The target was GABA type A receptor-associated protein (GABARAP), a ubiquitin-like protein involved in autophagy.

Target sequence: MKFVYKEEHPFEKRRSEEKIRKKYPDRVPVIVEKAPKARIGDLDKKKYLVPSDLTVGQFYFLIRKRIHLRAEDALFFFVNNVIPPTSATMGQLYQEHHEEDFFLYIAYSDESVY

Starting design, an 86-residue minibinder: DEFEIIENLSEKDQKLFNRLVRIAKRLRKGEKADLEEIKKELIEIKRNNDDKSPMFSAILYVVAEDKKEKARKQAKKLLKEVLESQ

The site had two parts. The binder's extended N-terminus paired backbone to backbone with target Lys47 and Leu49, while its helical body met target Gln58, Phe61, Ala71 and Thr86. All structures and binding outcomes here were predicted computationally, and none was measured.

## Mutant 1: Leu9 and Phe17

The binder with leucine 9 to methionine and phenylalanine 17 to histidine was predicted to be a comparable hit to the starting design, which remained the baseline. In the N-terminal loop, Met9 kept target Gln58 and Phe61 but lost Leu62. In helix 1, His17 lay against target Gly57 and Gln58, much as the old ring had.

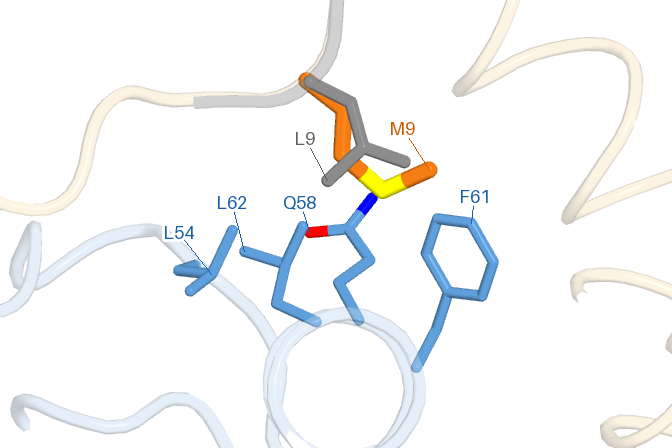
Leucine 9 to methionine, with the old side chain gray, the new one orange, and target Leu54, Gln58, Phe61 and Leu62 blue. The close-ups each come from a single predicted structure, whose polar contacts are dashed; the text follows the consensus of the predictions, so the two can differ.

## Mutant 2: Met55 and Arg72

Carrying methionine 55 to glutamine and arginine 72 to tyrosine, the binder formed a far stronger predicted interaction than the baseline. Neither old residue had held a lasting contact. Loop residue Gln55 hydrogen-bonded to the backbone of target Phe61 and packed against Phe61 and Lys65, while Tyr72 in helix 4 gave target Phe76 an aromatic partner. Either could have driven the gain, and both entered the new baseline.

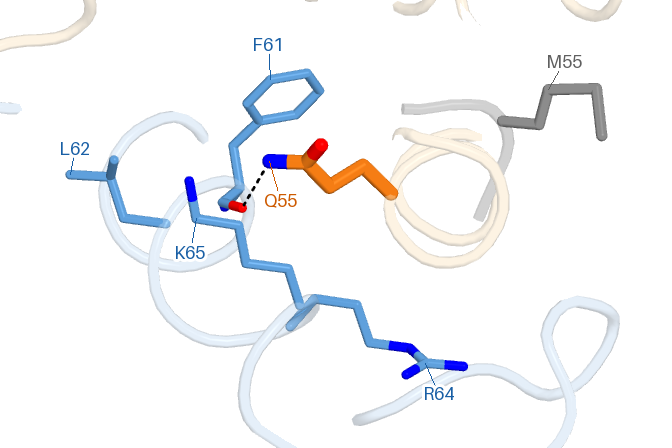
Methionine 55 to glutamine near target Phe61 and Lys65, with the old binder overlaid on the new pose.

## Mutant 3: Ser53 and Gln55

Predicted binding after serine 53 to isoleucine and glutamine 55 to leucine was far weaker, and neither was kept. Loop position 53 only grazed target Ala71 in both forms. Leu55, lacking an amide, lost the hydrogen bond to target Phe61 and all stable packing, which was the likelier cause.

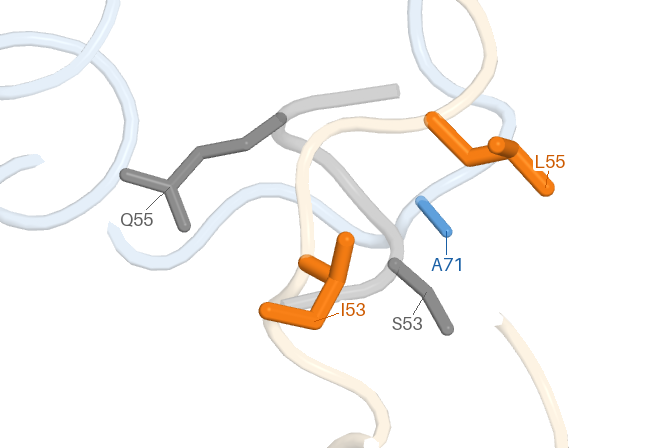
Serine 53 to isoleucine and glutamine 55 to leucine with target Ala71, the old binder overlaid on the new pose.

## Mutant 4: Glu4 and Ile6

With glutamate 4 to aspartate and isoleucine 6 to tryptophan, predicted affinity fell sharply, so the baseline stood. Asp4 preserved the backbone pairing and the salt bridge to target Arg66. Trp6 left target Pro51 and reached residues including Phe59, Leu62 and Ile63. Its bulk may have strained the fit, but the contacts alone did not explain the drop.

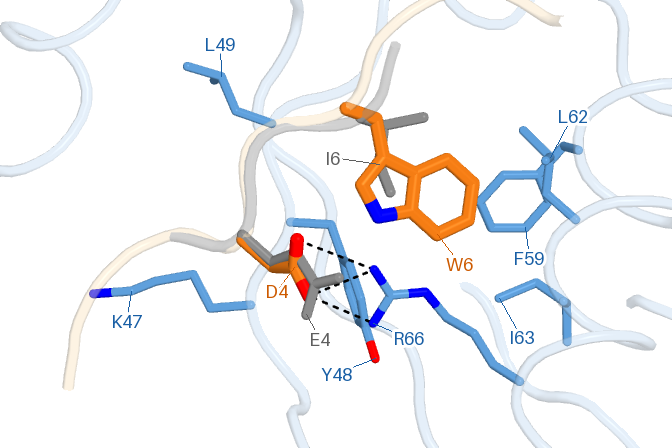
Glutamate 4 to aspartate and isoleucine 6 to tryptophan among target Tyr48, Phe59, Leu62 and Arg66.

## Mutant 5: Phe3 and Leu9

The binder with phenylalanine 3 to lysine and leucine 9 to glutamate was a far weaker predicted hit and was dropped. Phe3 had filled a largely hydrophobic pocket of target Glu17, Ile20, Pro29, Lys47, Tyr48, Leu49 and Phe103, of which lysine retained only Lys47 and Leu49. Glu9 lost target Gln58. Charged side chains probably suited these greasy surfaces poorly.

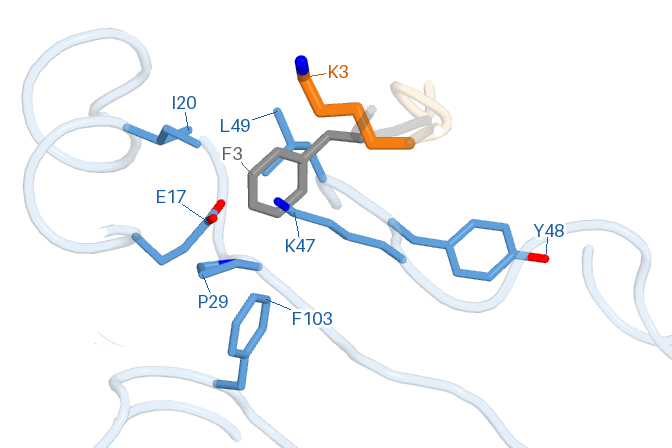
Phenylalanine 3 to lysine near target Ile20, Pro29, Leu49 and Phe103.

## Mutant 6: Phe3 and Asp13

Carrying phenylalanine 3 to tryptophan and aspartate 13 to glutamate, the binder formed a far weaker modelled interaction, leaving the baseline unchanged. Trp3 touched the same pocket residues, and Glu13 in helix 1 gained a salt bridge to target Lys65. Binder Asp1, however, lost its bridge to target Lys47. The larger ring may have displaced the N-terminus, though the contacts hardly accounted for so large a loss.

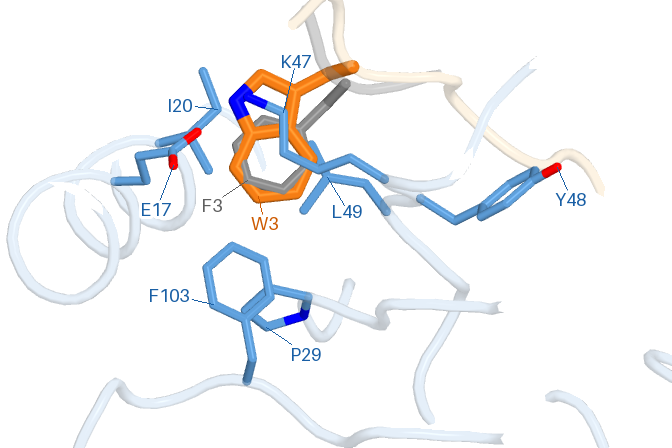
Phenylalanine 3 to tryptophan near target Ile20, Pro29, Lys47 and Phe103.

## Mutant 7: Ser57 and Leu60

Computed binding after serine 57 to leucine and leucine 60 to isoleucine was far weaker, and both were discarded. In helix 3, Ser57 had hydrogen-bonded to target Tyr60 and Arg64, and binder Leu60 had rested on target Ala74. Neither replacement held a contact, suggesting that this helix needed a close fit.

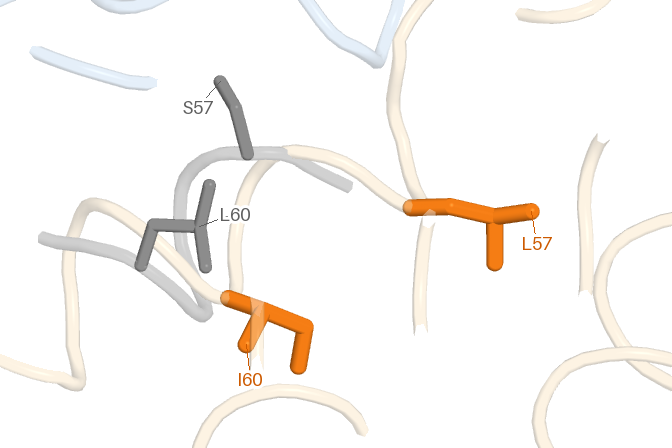
Serine 57 to leucine and leucine 60 to isoleucine, the old binder overlaid on the new pose, with no target residue near enough to draw.

## Mutant 8: Glu4 and Phe17

With glutamate 4 to aspartate and phenylalanine 17 to threonine, expected affinity fell steeply, and the baseline stayed. Asp4 kept its contacts, whereas the smaller Thr17 lost target Gly57 and Phe61. Losing the ring was a plausible cause, but Asp4, shared with mutant 4, could not be cleared.

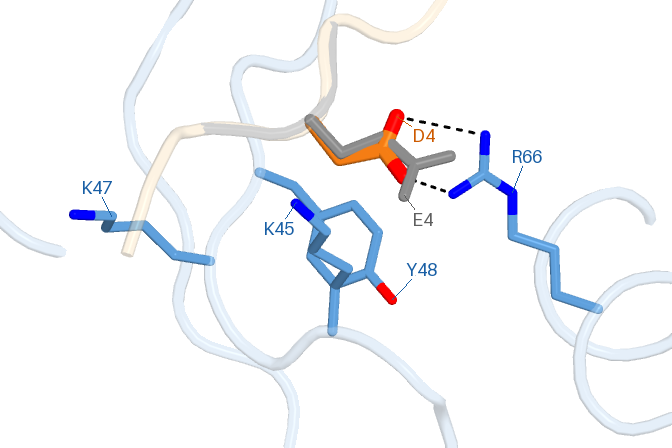
Glutamate 4 to aspartate beside target Lys45, Lys47, Tyr48 and Arg66.

## Mutant 9: Ser57 and Tyr61

The binder with serine 57 to histidine and tyrosine 61 to methionine was predicted to be a far weaker hit and was set aside. His57 still hydrogen-bonded to target Tyr60 and Arg64. Met61, also in helix 3, gave up target Phe76, Ile83 and a hydrogen bond to the Pro84 backbone, suggesting that tyrosine's ring and hydroxyl both mattered.

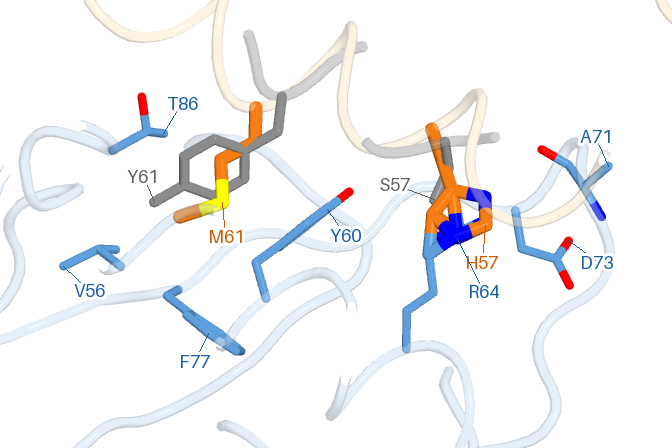
Serine 57 to histidine and tyrosine 61 to methionine near target Tyr60, Arg64, Phe77 and Thr86.

## Mutant 10: Asp1 and Gln55

Carrying aspartate 1 to lysine and glutamine 55 to tryptophan, the binder formed a weaker predicted interaction and was not retained. The charge reversal removed a salt bridge to target Lys47 and a hydrogen bond to target Tyr5. Trp55 traded target Phe61 and Lys65 for Ala71, so lost polar contacts at either position could have been responsible.

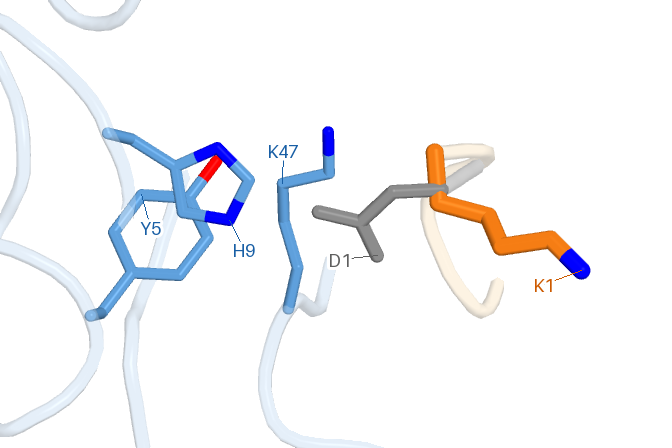
Aspartate 1 to lysine beside target Tyr5, His9 and Lys47.

## Mutant 11: Phe3 and Ser57

Modelled binding after phenylalanine 3 to isoleucine and serine 57 to valine was far weaker, so neither was kept. Ile3 no longer reached target Glu17, Pro29 or Phe103, suggesting that hydrophobicity without the ring's shape was insufficient. Val57 lost the hydrogen bonds to target Tyr60 and Arg64.

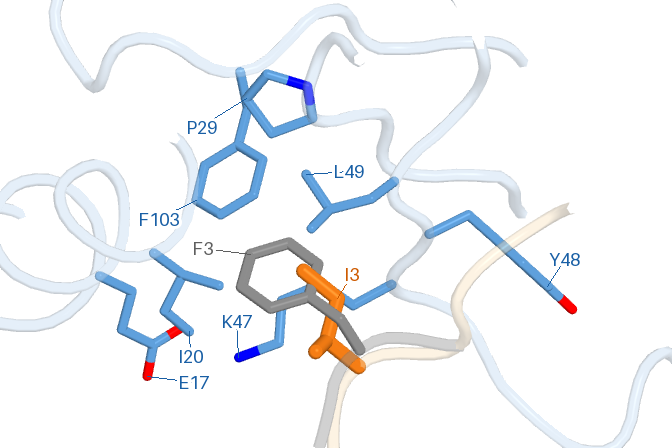
Phenylalanine 3 to isoleucine near target Glu17, Ile20, Pro29 and Phe103.

## Mutant 12: Glu2 and Glu7

With glutamate 2 to aspartate and glutamate 7 to asparagine, predicted affinity fell sharply, and the baseline held. Position 2 only brushed the target either way. Asn7 replaced a salt bridge to target Arg27 with a hydrogen bond, and binder Asp1 lost its bridge to target Lys47. Reduced charge pairing along the N-terminus probably contributed.

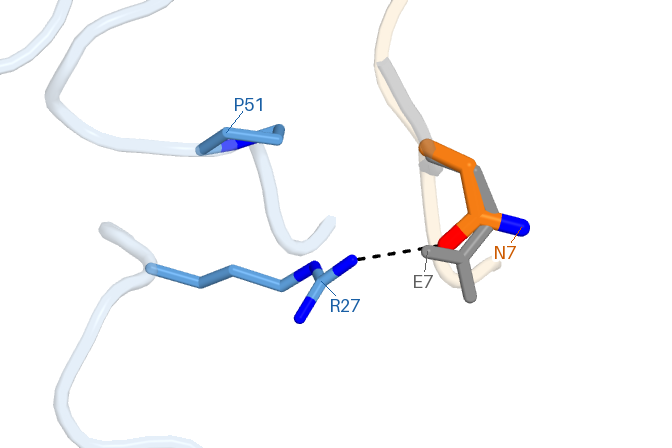
Glutamate 7 to asparagine beside target Arg27 and Pro51.

## Mutant 13: Asn8 and Ala58

The binder with asparagine 8 to tyrosine and alanine 58 to leucine was a stronger predicted hit and became the baseline. Loop residue Asn8 had only skimmed target Pro51, Asp53 and Leu54; tyrosine packed against them and hydrogen-bonded to Asp53. In helix 3, Leu58 met target Tyr60 as alanine had. Both larger side chains may have filled spare room.

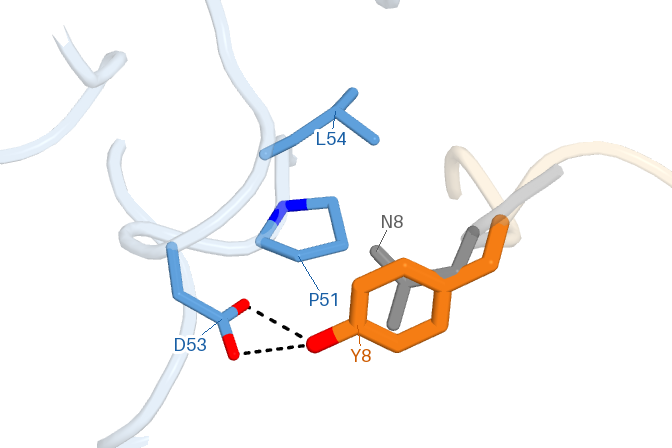
Asparagine 8 to tyrosine beside target Pro51, Asp53 and Leu54.

## Mutant 14: Gln14 and Leu16

Carrying glutamine 14 to leucine and leucine 16 to methionine, the binder formed a predicted interaction that roughly matched the baseline's, and neither was adopted. In helix 1, Leu14 lost the hydrogen bond to target Gln58, while Met16 stayed on target Phe61. That hydrogen bond appeared dispensable.

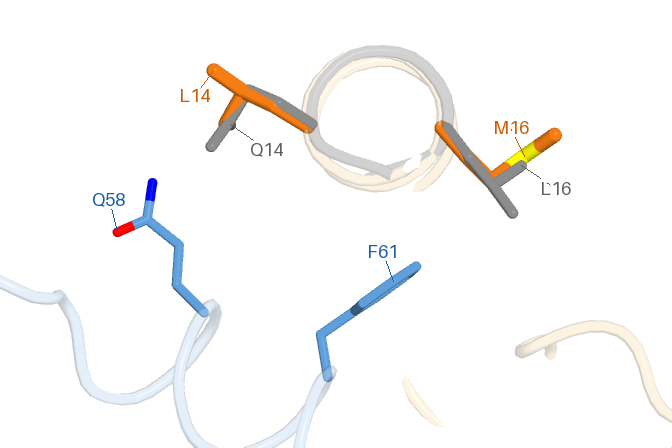
Glutamine 14 to leucine and leucine 16 to methionine beside target Gln58 and Phe61.

## Mutant 15: Ser57 and Tyr61

Predicted binding after serine 57 to valine and tyrosine 61 to arginine was weaker, so the baseline remained. Val57 exchanged hydrogen bonds with target Tyr60 and Arg64 for a backbone bond to Ala71. Arg61 kept only target Phe76, its charge probably ill suited to the mostly hydrophobic patch that tyrosine had covered.

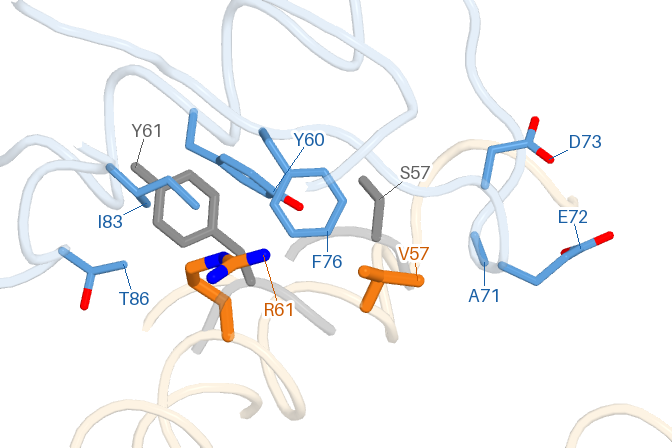
Serine 57 to valine and tyrosine 61 to arginine near target Tyr60, Ala71, Phe76 and Ile83.

## Mutant 16: Lys52 and Ser57

With lysine 52 to arginine and serine 57 to glycine, computed affinity stayed about where it was, and neither was carried forward. Loop residue Arg52 gained packing and a hydrogen bond with target His68. Gly57 lost serine's side-chain bonds, but its backbone bonded to target Tyr60 and Ala71. The new contacts may have offset the loss.

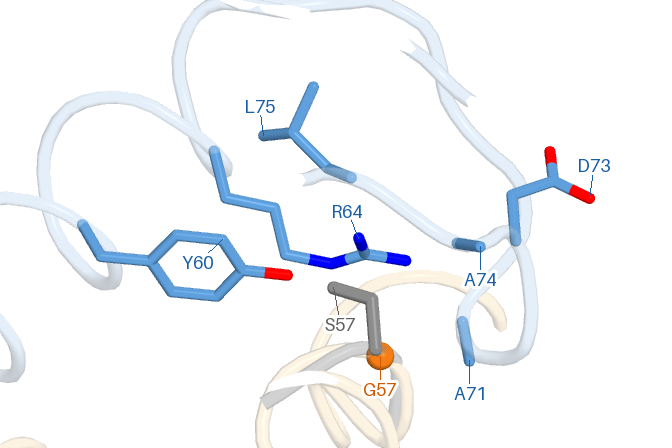
Serine 57 to glycine near target Tyr60, Arg64, Ala71 and Ala74.

## What the predictions favored

The best design was mutant 13, predicted to bind far better than the start. It carried asparagine 8 to tyrosine, methionine 55 to glutamine, alanine 58 to leucine and arginine 72 to tyrosine.

Final sequence: DEFEIIEYLSEKDQKLFNRLVRIAKRLRKGEKADLEEIKKELIEIKRNNDDKSPQFSLILYVVAEDKKEKAYKQAKKLLKEVLESQ

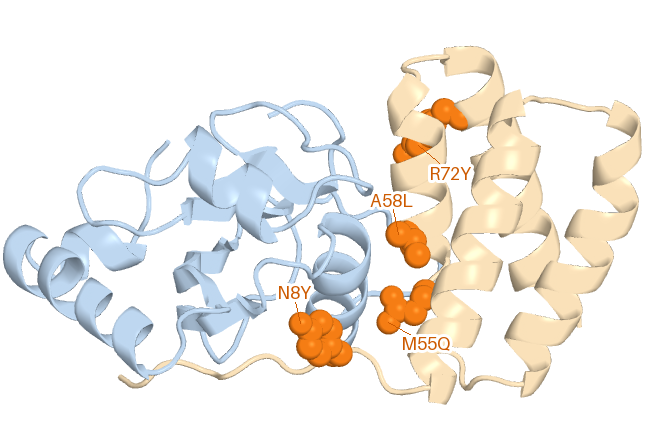
The final complex, with the target pale blue, the binder pale orange and the side chains that differ from the start as orange spheres.

Mutations came in pairs, so preferences at single positions were inferred. Along the binder's N-terminus, the predictions favored phenylalanine at 3 in the hydrophobic pocket, isoleucine at 6, tyrosine at 8 and a hydrophobic residue at 9. They also favored acidic Asp1, Glu4 and Glu7 opposite target Lys47, Arg66 and Arg27, respectively.

On the binder's body, they favored a ring at 17, glutamine at 55 to bond with the target backbone, a small residue at 57, leucine at 58, and tyrosines at 61 and 72 against target Phe76. They argued against resizing Phe3, enlarging Ile6, placing charge at 3, 9 or 61, removing the N-terminal salt bridges, and putting bulky or branched hydrophobic side chains at 55 or 57.